Interviewer: The target is a sugar isomerase domain-containing protein from Actinomycetes.
Target sequence: MSEPERSDHTERVRDFLDAIGTRASEAIGRAAVLMGTAMAEGGIIHVTGAGHSLAMVCETFHRAGGLVPVRPLWHPALLPFCGGPSSDTAARTPGIGFDMVMETSPHPPNVMVVFSCNGREAFPVDVAVFCERNGVPVIAVTSRQAVAQETEHTGTRLMDHATVVLDTCVPPDDVTYPPEAPRTAAVSTIAAAYLWSHLLVEIDAQAAILGLDIPRWVSAEREGAEEVNQRLLERYGPCIPELL
Starting binder sequence: LDRLRDIFFEVFQEMKDRIIRRIEDFLANGDDYDDYDDDDDDDDDDDEREDLLEQLERLEYRYDKYEKFFDRLE

Computed backbone of the complex, before any changes:
Amino acid sequence: MSEPERSDHTERVRDFLDAIGTRASEAIGRAAVLMGTAMAEGGIIHVTGAGHSLAMVCETFHRAGGLVPVRPLWHPALLPFCGGPSSDTAARTPGIGFDMVMETSPHPPNVMVVFSCNGREAFPVDVAVFCERNGVPVIAVTSRQAVAQETEHTGTRLMDHATVVLDTCVPPDDVTYPPEAPRTAAVSTIAAAYLWSHLLVEIDAQAAILGLDIPRWVSAEREGAEEVNQRLLERYGPCIPELL
Amino acid sequence: LDRLRDIFFEVFQEMKDRIIRRIEDFLANGDDYDDYDDDDDDDDDDDEREDLLEQLERLEYRYDKYEKFFDRLE
């Protein structure tokens, strides 16, 4: 009688990351071109998500080593800690995403990054449709496996409106443990953060080749960081209200 | 460098193709070709098509700028 399943979790996460690395390198390259050229041309990288995907909206905004021209698209109604069940309802309600993104009105050369584990909810689809209609490229961080009946409610899925899909390779219900009857240990946030980290590396590499200026927040632990970050705040604060 | 140039071309071509597909869908779905005088619906369709054409033109301008940059690096 063995206890194989707990120690197997580390290996299972590594397997997800390996799958991402194998499948995503070309898409990461394309996403990096979109984001790097947008920033070089004065554009803003908009980021959004609902439910647990808001963790990635927080991760991408205003942190050491992060990109400076990032603006979150968010609303209290979509925050789980402002009402768990009501936030689920809001994310599934057609039109709310249109209203929110229309109020922000992203435009070229801006780019929209949408984090959604399954890409079926009305909110990410609304945002992606709006951006597609307005010439704003969409980078969807989502699982291609997530085909479900609920996309018929909105008519399409998030990935159908994306310029680039960064495939998280996450199973449809996200949970991984125990492997024979999964009920816990969701991995979607780990997968999304891994993809984002690789994207940041690729943006840096492309920027070095192309001579692009990609502004990044400097860690407070570094000498001179306050002065550099203050100048970045002055430059971008007027166009990214969430920084002020 | 050659690989980055290829990726760059593919990305901008995909963006152009998406705009072109929307223009084509617009023309295919603009099935009300009855020739009525100054129909407000016709004006709305013309404005949207012109916006798509402007998006395509701006995208071509952006692409040409980077293409010249790649030429200088070679």
């Amino acid at each position: 009688m063995s206890e194989p399943e707990r120690s197997d979790h580390t290996e299972r996460v590594r397997d997800f990351l390996d799958a991402i690395g194998t499948r995503a390198s070309e898409a990461i390259g394309r996403a990096a071109v979109l984001m790097g050229t947008a920033m070089a041309e004065g554009g803003i990288i908009h980021v959004t998500g609902a439910g647990h995907s808001l963790a990635m909206v927080c991760e991408t905004f205003h942190r050491a080593g992060g990109l400076v021209p990032v603006r979150p698209l968010w609303h209290p109604a979509l925050l789980p800690f402002c009402g768990g069940p009501s936030s689920d309802t809001a994310a599934r309600t057609p039109g709310i995403g249109f209203d929110m993104v229309m109020e922000t009105s992203p435009h070229p050369p801006n780019v929209m990054v949408v984090f959604s584990c399954n890409g079926r909810e009305a909110f990410p689809v609304d945002v992606a449709v709006f951006c597609e209609r307005n010439g704003v490229p969409v980078i969807a961080v989502t699982s291609r496996q997530a085909v479900a009946q609920e996309t018929e409610h909105t008519g399409t899925r998030l990935m159908d409106h994306a310029t680039v899909v960064l495939d998280t390779c996450v199973p449809p219900d996200d949970v991984t443990y125990p492997p024979e009857a999964p009920r816990t240990a969701a991995v979607s946030t780990i997968a999304a953060a891994y993809l984002w980290s690789h994207l940041l590396v690729e943006i840096d590499a492309q920027a070095a080749i192309l001579g692009l200026d990609i502004p990044r927040w400097v860690s407070a632990e570094r000498e001179g960081a306050e002065e550099v970050n203050q100048r970045l705040l002055e430059r971008y604060g007027p166009c990214i209200p969430e920084l002020l | 460098l050659d690989r980055l140039r290829d990726i760059f071309f593919e990305v901008f071509q995909e963006m152009k193709d998406r705009i072109i597909r929307r223009i084509e869908d617009f023309l295919a779905n603009g099935d009300d070709y009855d020739d009525y005088d100054d129909d407000d619906d016709d004006d709305d369709d013309d404005d949207e098509r012109e916006d798509l054409l402007e998006q395509l033109e701006r995208l071509e301008y952006r692409y040409d700028k980077y293409e010249k940059f790649f030429d200088r690096l070679e």
Every change in binding discussed here is a computational model's prediction, not an observation. Assume F12W and F69Y were introduced. In the binder's first helix, Phe12 only grazes the target's Val33 and Thr37; in its second, Phe69 lies against the target's Leu210. Is binding predicted to drop?

Designer: No, it's predicted to rise. Tyr69 still covers Leu210 and adds a hydrogen bond to its backbone, while Trp12 only brushes Val33. The likely help is a polar group on a ring that stays in place, though the pair was tried together, so neither earns sole credit. Both become part of the template.

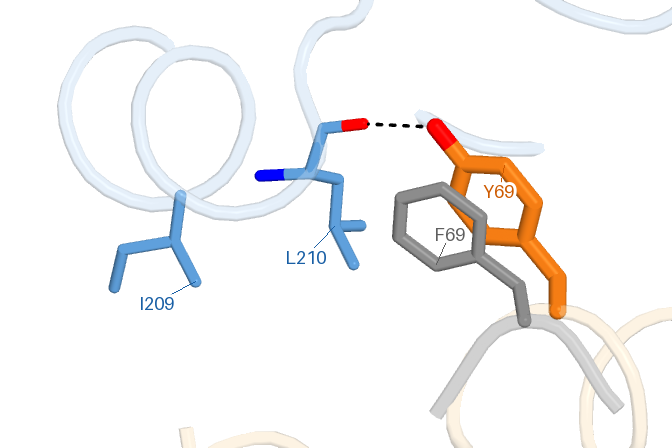
Close-up of F69Y near the target's Ile209 and Leu210, with the old side chain gray, the new one orange and the target's residues blue. Throughout, dashed lines are the polar contacts of just the one model drawn; some don't hold up in repeat predictions, and the text doesn't count them.

Interviewer: I'm thinking about R22K with Y66D. Arg22, on helix 1, hydrogen-bonds to the backbone of the target's Glu132 and lies along Glu132 and Arg133. Tyr66, on helix 2, covers the target's Thr37 and Glu41 and hydrogen-bonds to Glu41. Worth it?

Designer: Probably not; a large fall in binding is predicted, and the template stays as it was. The model can't place this variant with confidence, so there are no new contacts to read. Asp66 would put a negative charge near the target's negative Glu41, a plausible problem, but R22K may share the blame.

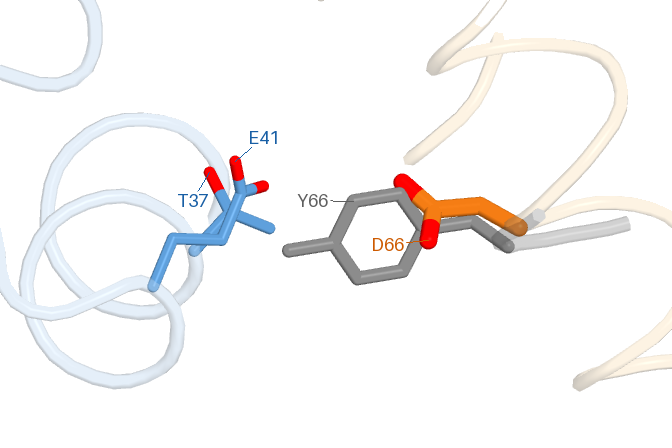
Close-up of Y66D near the target's Thr37 and Glu41, laid onto the earlier design's pose.

Interviewer: Will F8R and R58Q let the binder engage the target more strongly? Phe8, on helix 1, sits against the target's Val33 and Thr37. Arg58, on helix 2, has no steady contact.

Designer: No, far less strongly, by the model's estimate. The template is kept, and the variant's pose is too uncertain to yield contacts. The likelier culprit is Arg8, which sets a charge against nonpolar Val33, but the two substitutions aren't separated.

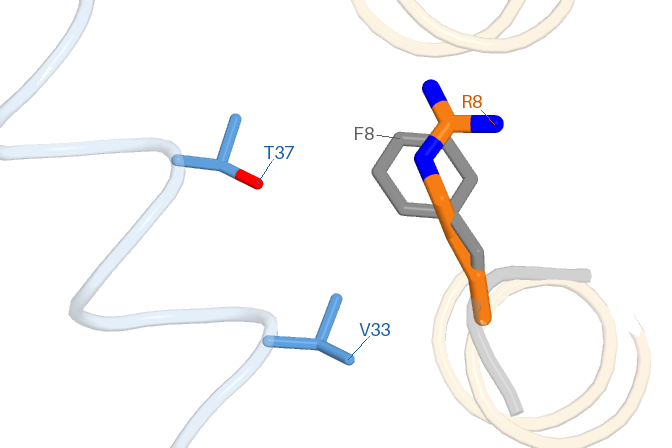
Close-up of F8R near the target's Val33 and Thr37.

Interviewer: Does Y66T, on its own, render the binder less effective? It replaces the same Tyr66 that covers Thr37 and Glu41 and hydrogen-bonds to Glu41.

Designer: Yes, much less effective, according to the prediction, so Tyr66 stays. Again the binding pose is unreliable. With only one substitution, the loss belongs to this position: threonine has no aromatic ring and is probably too small to cover the same surface.

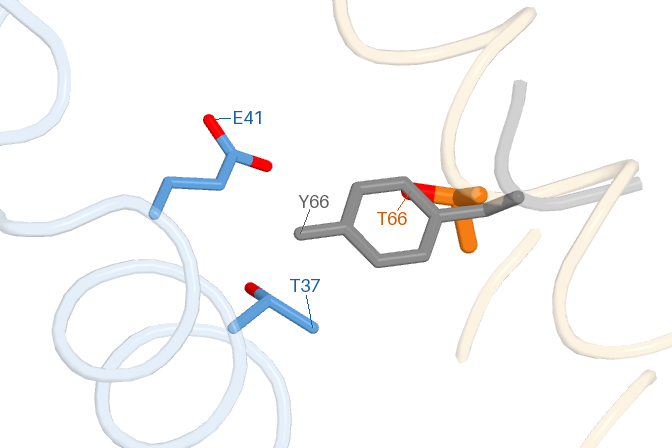
Close-up of Y66T near the target's Thr37 and Glu41.

Interviewer: Assume L4G and F8I were introduced, both on helix 1. Leu4 nestles against the target's Gln206, Ile209 and Leu210, and Phe8 against Val33 and Thr37. Is binding predicted to drop?

Designer: Yes, predicted to drop a long way; the template is unchanged. No trustworthy pose emerges. Glycine gives up the whole nonpolar side chain at position 4, and isoleucine keeps the greasiness at position 8 but loses the ring. Either could hurt, and this variant can't say which does.

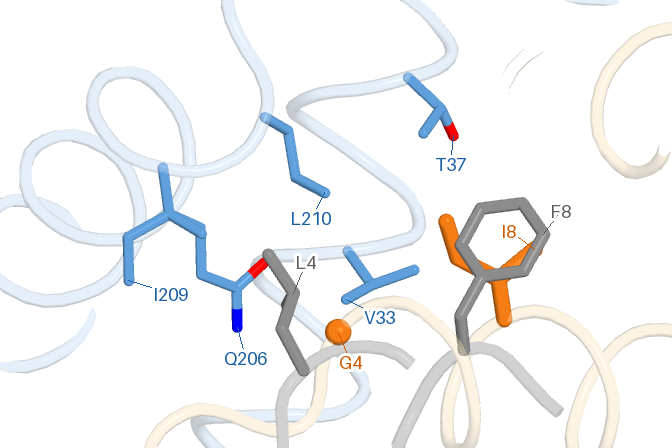
Close-up of L4G and F8I near the target's Val33, Thr37, Gln206, Ile209 and Leu210.

Interviewer: What about E24R, Q55A and R58F? On helix 2, Gln55 hydrogen-bonds to the backbone of the target's Arg133. Glu24, on helix 1, and Arg58, on helix 2, have no steady contacts. Worth it?

Designer: Probably not; binding is predicted to fall sharply, and none of the three is carried forward. The model loses its confident placement. Alanine can't replace glutamine's side-chain hydrogen bond, which may matter, but three changes at once leave the cause open.

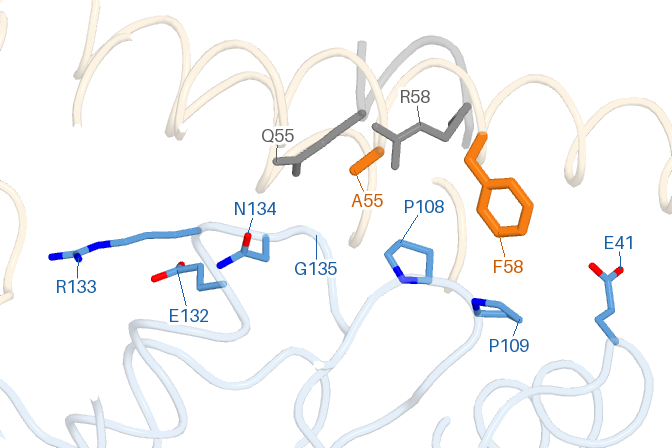
Close-up of Q55A and R58F near the target's Pro108, Pro109, Arg133 and Gly135.

Interviewer: Will M15W and R18W, on helix 1, let the binder engage the target more strongly? Met15 fits against the target's Leu34 and Pro137. Arg18 forms a salt bridge with Glu132, hydrogen-bonds to the backbone of Asp160 and Ala162, and lies on His161.

Designer: No, far less strongly, as modelled. The template holds, and the variant's contacts can't be read. Tryptophan at 18 lacks the positive charge that pairs with Glu132, a reasonable suspect, though M15W isn't cleared.

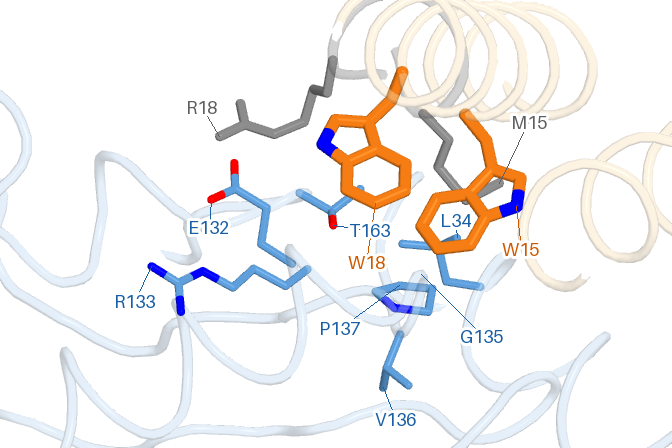
Close-up of M15W and R18W near the target's Leu34, Glu132, Pro137 and Thr163.

Interviewer: Does E14R alone render the binder less effective? Glu14, on helix 1, just grazes the target's Thr163.

Designer: Yes, much less effective, the model predicts, so Glu14 remains. There is no dependable pose. The substitution reverses a charge, but so slight a contact doesn't explain so large a loss.

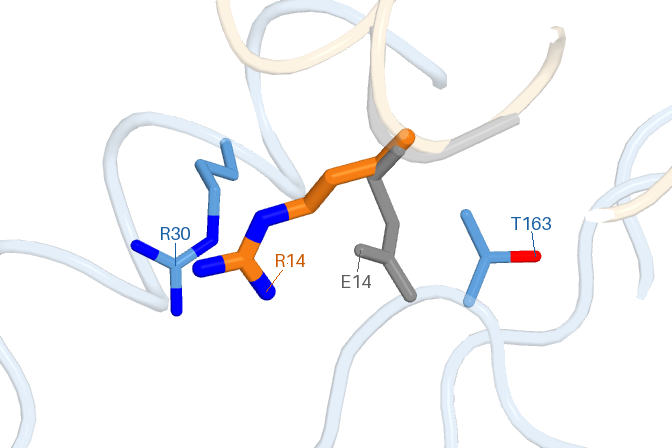
Close-up of E14R near the target's Arg30 and Thr163.

Interviewer: Assume I7T, W12D and R58A were introduced. Ile7, on helix 1, rests on the target's Arg30; Trp12 grazes Val33; Arg58 has no steady contact. Is binding predicted to drop?

Designer: Yes, predicted to drop, though less drastically, and the template stays. This time the pose is readable. Thr7 touches Arg30 and Val33, while Asp12 and Ala58 touch nothing steadily. The binder's Lys65 gains a salt bridge with Glu41, but Val11 loses Val33 and Met15 loses Leu34. Less nonpolar contact along helix 1 may explain the result; the three substitutions can't be ranked.

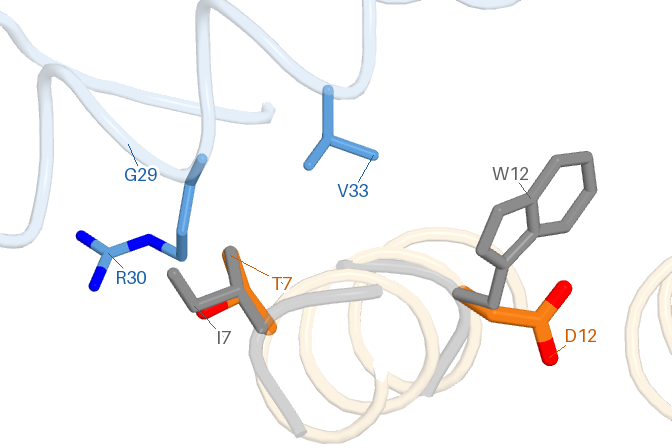
Close-up of I7T and W12D near the target's Gly29, Arg30 and Val33.

Interviewer: Consider E14Y, R22Y and R62G. Glu14 grazes Thr163, Arg22 hydrogen-bonds to the backbone of Glu132 and lies on Glu132 and Arg133, and Arg62, on helix 2, forms a salt bridge with the target's Glu41. Worth it?

Designer: Probably not; a steep loss of binding is predicted, and all three are dropped. The pose is again unreliable. Glycine certainly can't make Arg62's salt bridge, and tyrosine removes Arg22's charge, but the shares of blame are unknown.

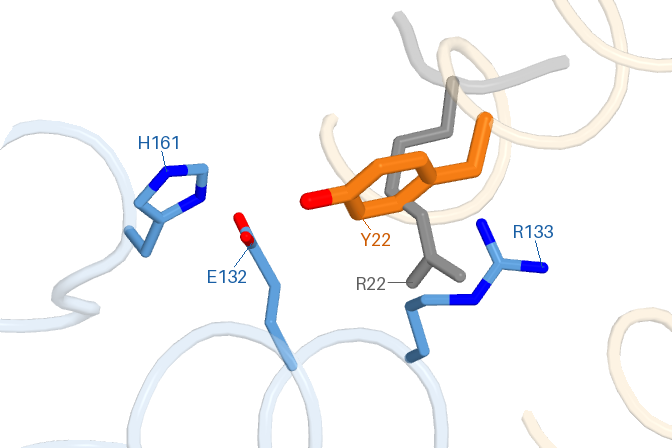
Close-up of R22Y near the target's Glu132, Arg133 and His161.

Interviewer: Will F8L with R22Y let the binder engage the target more strongly? Phe8 is on Val33 and Thr37, and Arg22 is on Glu132 and Arg133.

Designer: No, far less strongly, on the model's reckoning. The template is untouched, and there is no solid placement to inspect. Leucine is nonpolar but has no ring, and position 22 loses its positive charge; either may contribute.

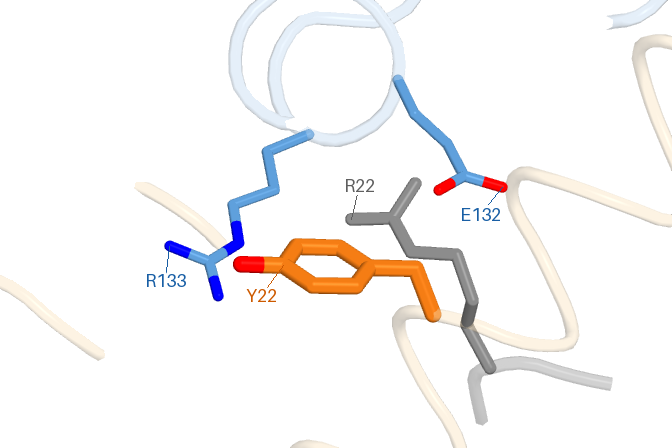
Close-up of R22Y near the target's Glu132 and Arg133.

Interviewer: Does F8H alone render the binder less effective? Phe8 still covers Val33 and Thr37.

Designer: No, more effective, the model predicts, so His8 joins the template. It keeps Val33 but gives up Thr37. Elsewhere, Arg22 gains a hydrogen bond to the backbone of Arg133, and Arg62 now lies on Glu41 and Pro109. Histidine keeps an aromatic ring while being more polar, which may suit this spot, but its own contacts shrink and don't explain the gain.

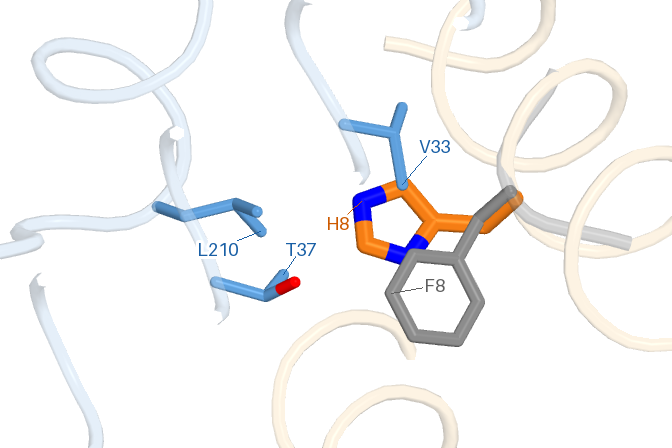
Close-up of F8H near the target's Val33, Thr37 and Leu210.

Interviewer: Assume E14D, R58F and Y69R were introduced. In the current template, Glu14 has no steady contact, Arg58 lies on the target's Pro108, and Tyr69 only grazes Leu210. Is binding predicted to drop?

Designer: No, it's predicted to rise, and all three enter the template. Asp14 grazes Thr163, Phe58 stays on Pro108, and Arg69 lies on Leu210 and hydrogen-bonds to its backbone. Met15 also reaches Thr163, and the binder's Leu73 reaches Leu210, although Arg18 loses its salt bridge with Glu132. Arg69's firmer hold is a likely contributor, not a proven one.

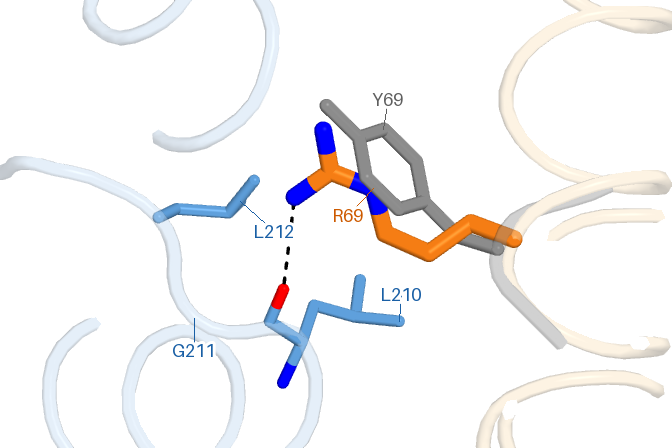
Close-up of Y69R near the target's Leu210, Gly211 and Leu212.

Interviewer: And Q55M with R69E, both on helix 2? Gln55 hydrogen-bonds to the backbone of Arg133, and Arg69 holds Leu210 as you've just described. Worth it?

Designer: Probably not; binding is predicted to fall, and the template stands. Met55 lies on the target's Asn134 and Gly135 without the hydrogen bond, and Glu69 has no steady contact. Losing both polar links is a plausible reason, with the split unknown.

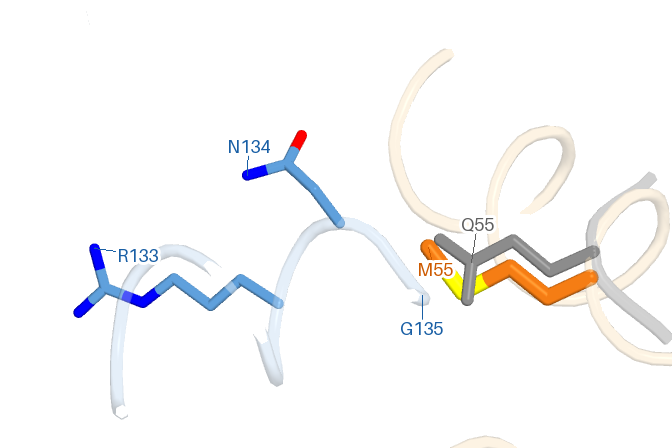
Close-up of Q55M near the target's Arg133, Asn134 and Gly135.

Interviewer: Will D31R, D51N and R62H let the binder engage the target more strongly? Asp31, at helix 1, has no steady contact; Asp51, on helix 2, grazes Arg133; Arg62 lies on Glu41 and Pro109 and forms a salt bridge with Glu41.

Designer: No, less strongly, by prediction, so none is kept. Asn51 does gain a hydrogen bond to the backbone of Arg133, and Arg31 touches nothing steadily. His62 still lies on Glu41 but without the salt bridge, and Tyr66 leaves Glu41 for Leu210. The weaker hold on Glu41 probably costs more than Asn51 brings.

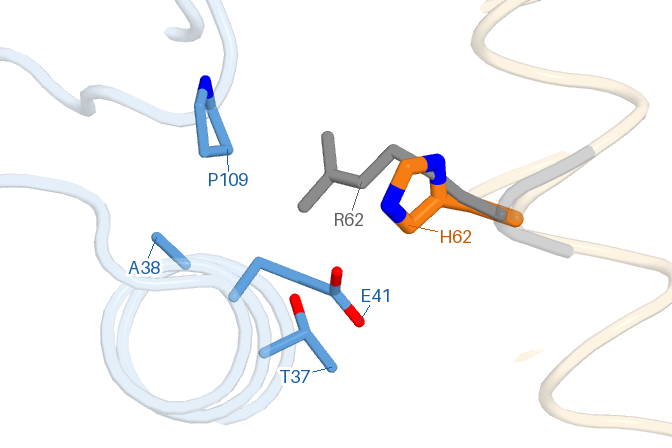
Close-up of R62H near the target's Thr37, Ala38, Glu41 and Pro109.

Interviewer: Does the pair W12F and M15Q render the binder less effective? Trp12 now sits on Thr37, and Met15 on Leu34, Pro137 and Thr163.

Designer: Yes, less effective, the model predicts, and the template is retained. Phe12 has no steady contact, and Gln15 only skims Met15's three partners. A smaller ring and a more polar side chain both seem to grip less here, but they were tested together.

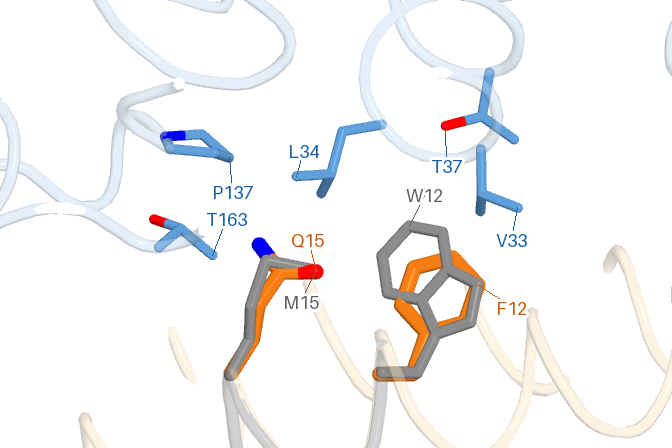
Close-up of W12F and M15Q near the target's Val33, Leu34, Thr37, Pro137 and Thr163.

Interviewer: So which design comes out on top?

Designer: The template that gained E14D, R58F and Y69R. Relative to the start it carries F8H, F12W, E14D, R58F and F69R, and its predicted binding is far better.
Best binder sequence: LDRLRDIHFEVWQDMKDRIIRRIEDFLANGDDYDDYDDDDDDDDDDDEREDLLEQLEFLEYRYDKYEKRFDRLE

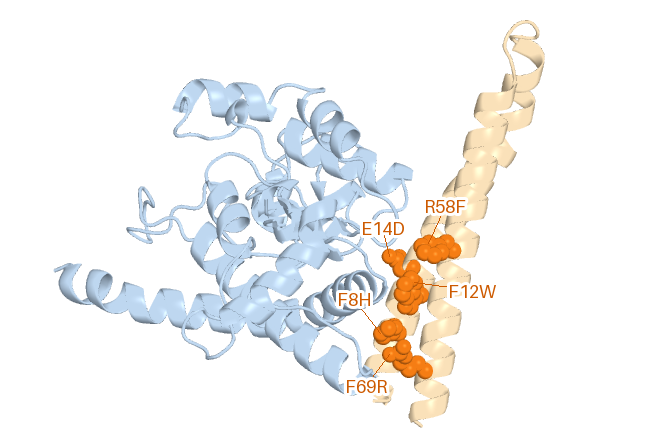
The whole final complex, target pale blue and binder pale orange, with the side chains that differ from the start as orange spheres.

Interviewer: What does this target want from a binder?

Designer: The predictions favor a nonpolar stripe on helix 1: Leu4, Ile7, Val11 and Met15 against the target's Arg30, Val33, Leu34, Pro137 and the Gln206 to Leu210 stretch. Position 8 favors an aromatic ring, histidine over phenylalanine; the variants with arginine, isoleucine or leucine there all fare badly, though each carries a second substitution. Trp12 looks preferable to phenylalanine or aspartate, with the same caveat.

Around that stripe, polar side chains matter. Tyr66 is the clearest case, since Y66T alone is predicted to be very costly. Arg62 suits the target's Glu41, and Arg22, Arg18 and Gln55 reach the backbone around Glu132, Arg133 and Ala162; every variant replacing any of these four loses, always in company. At 69, tyrosine and then arginine arrive with gains, while glutamate comes with a loss. Position 14 should avoid arginine, and an acid is accepted there.

Position 58 is less settled: phenylalanine belongs to the best design but also to a variant that fails badly. Above all, the predictions warn against trimming Tyr66, putting charge against Val33, or giving up the contacts with Glu41.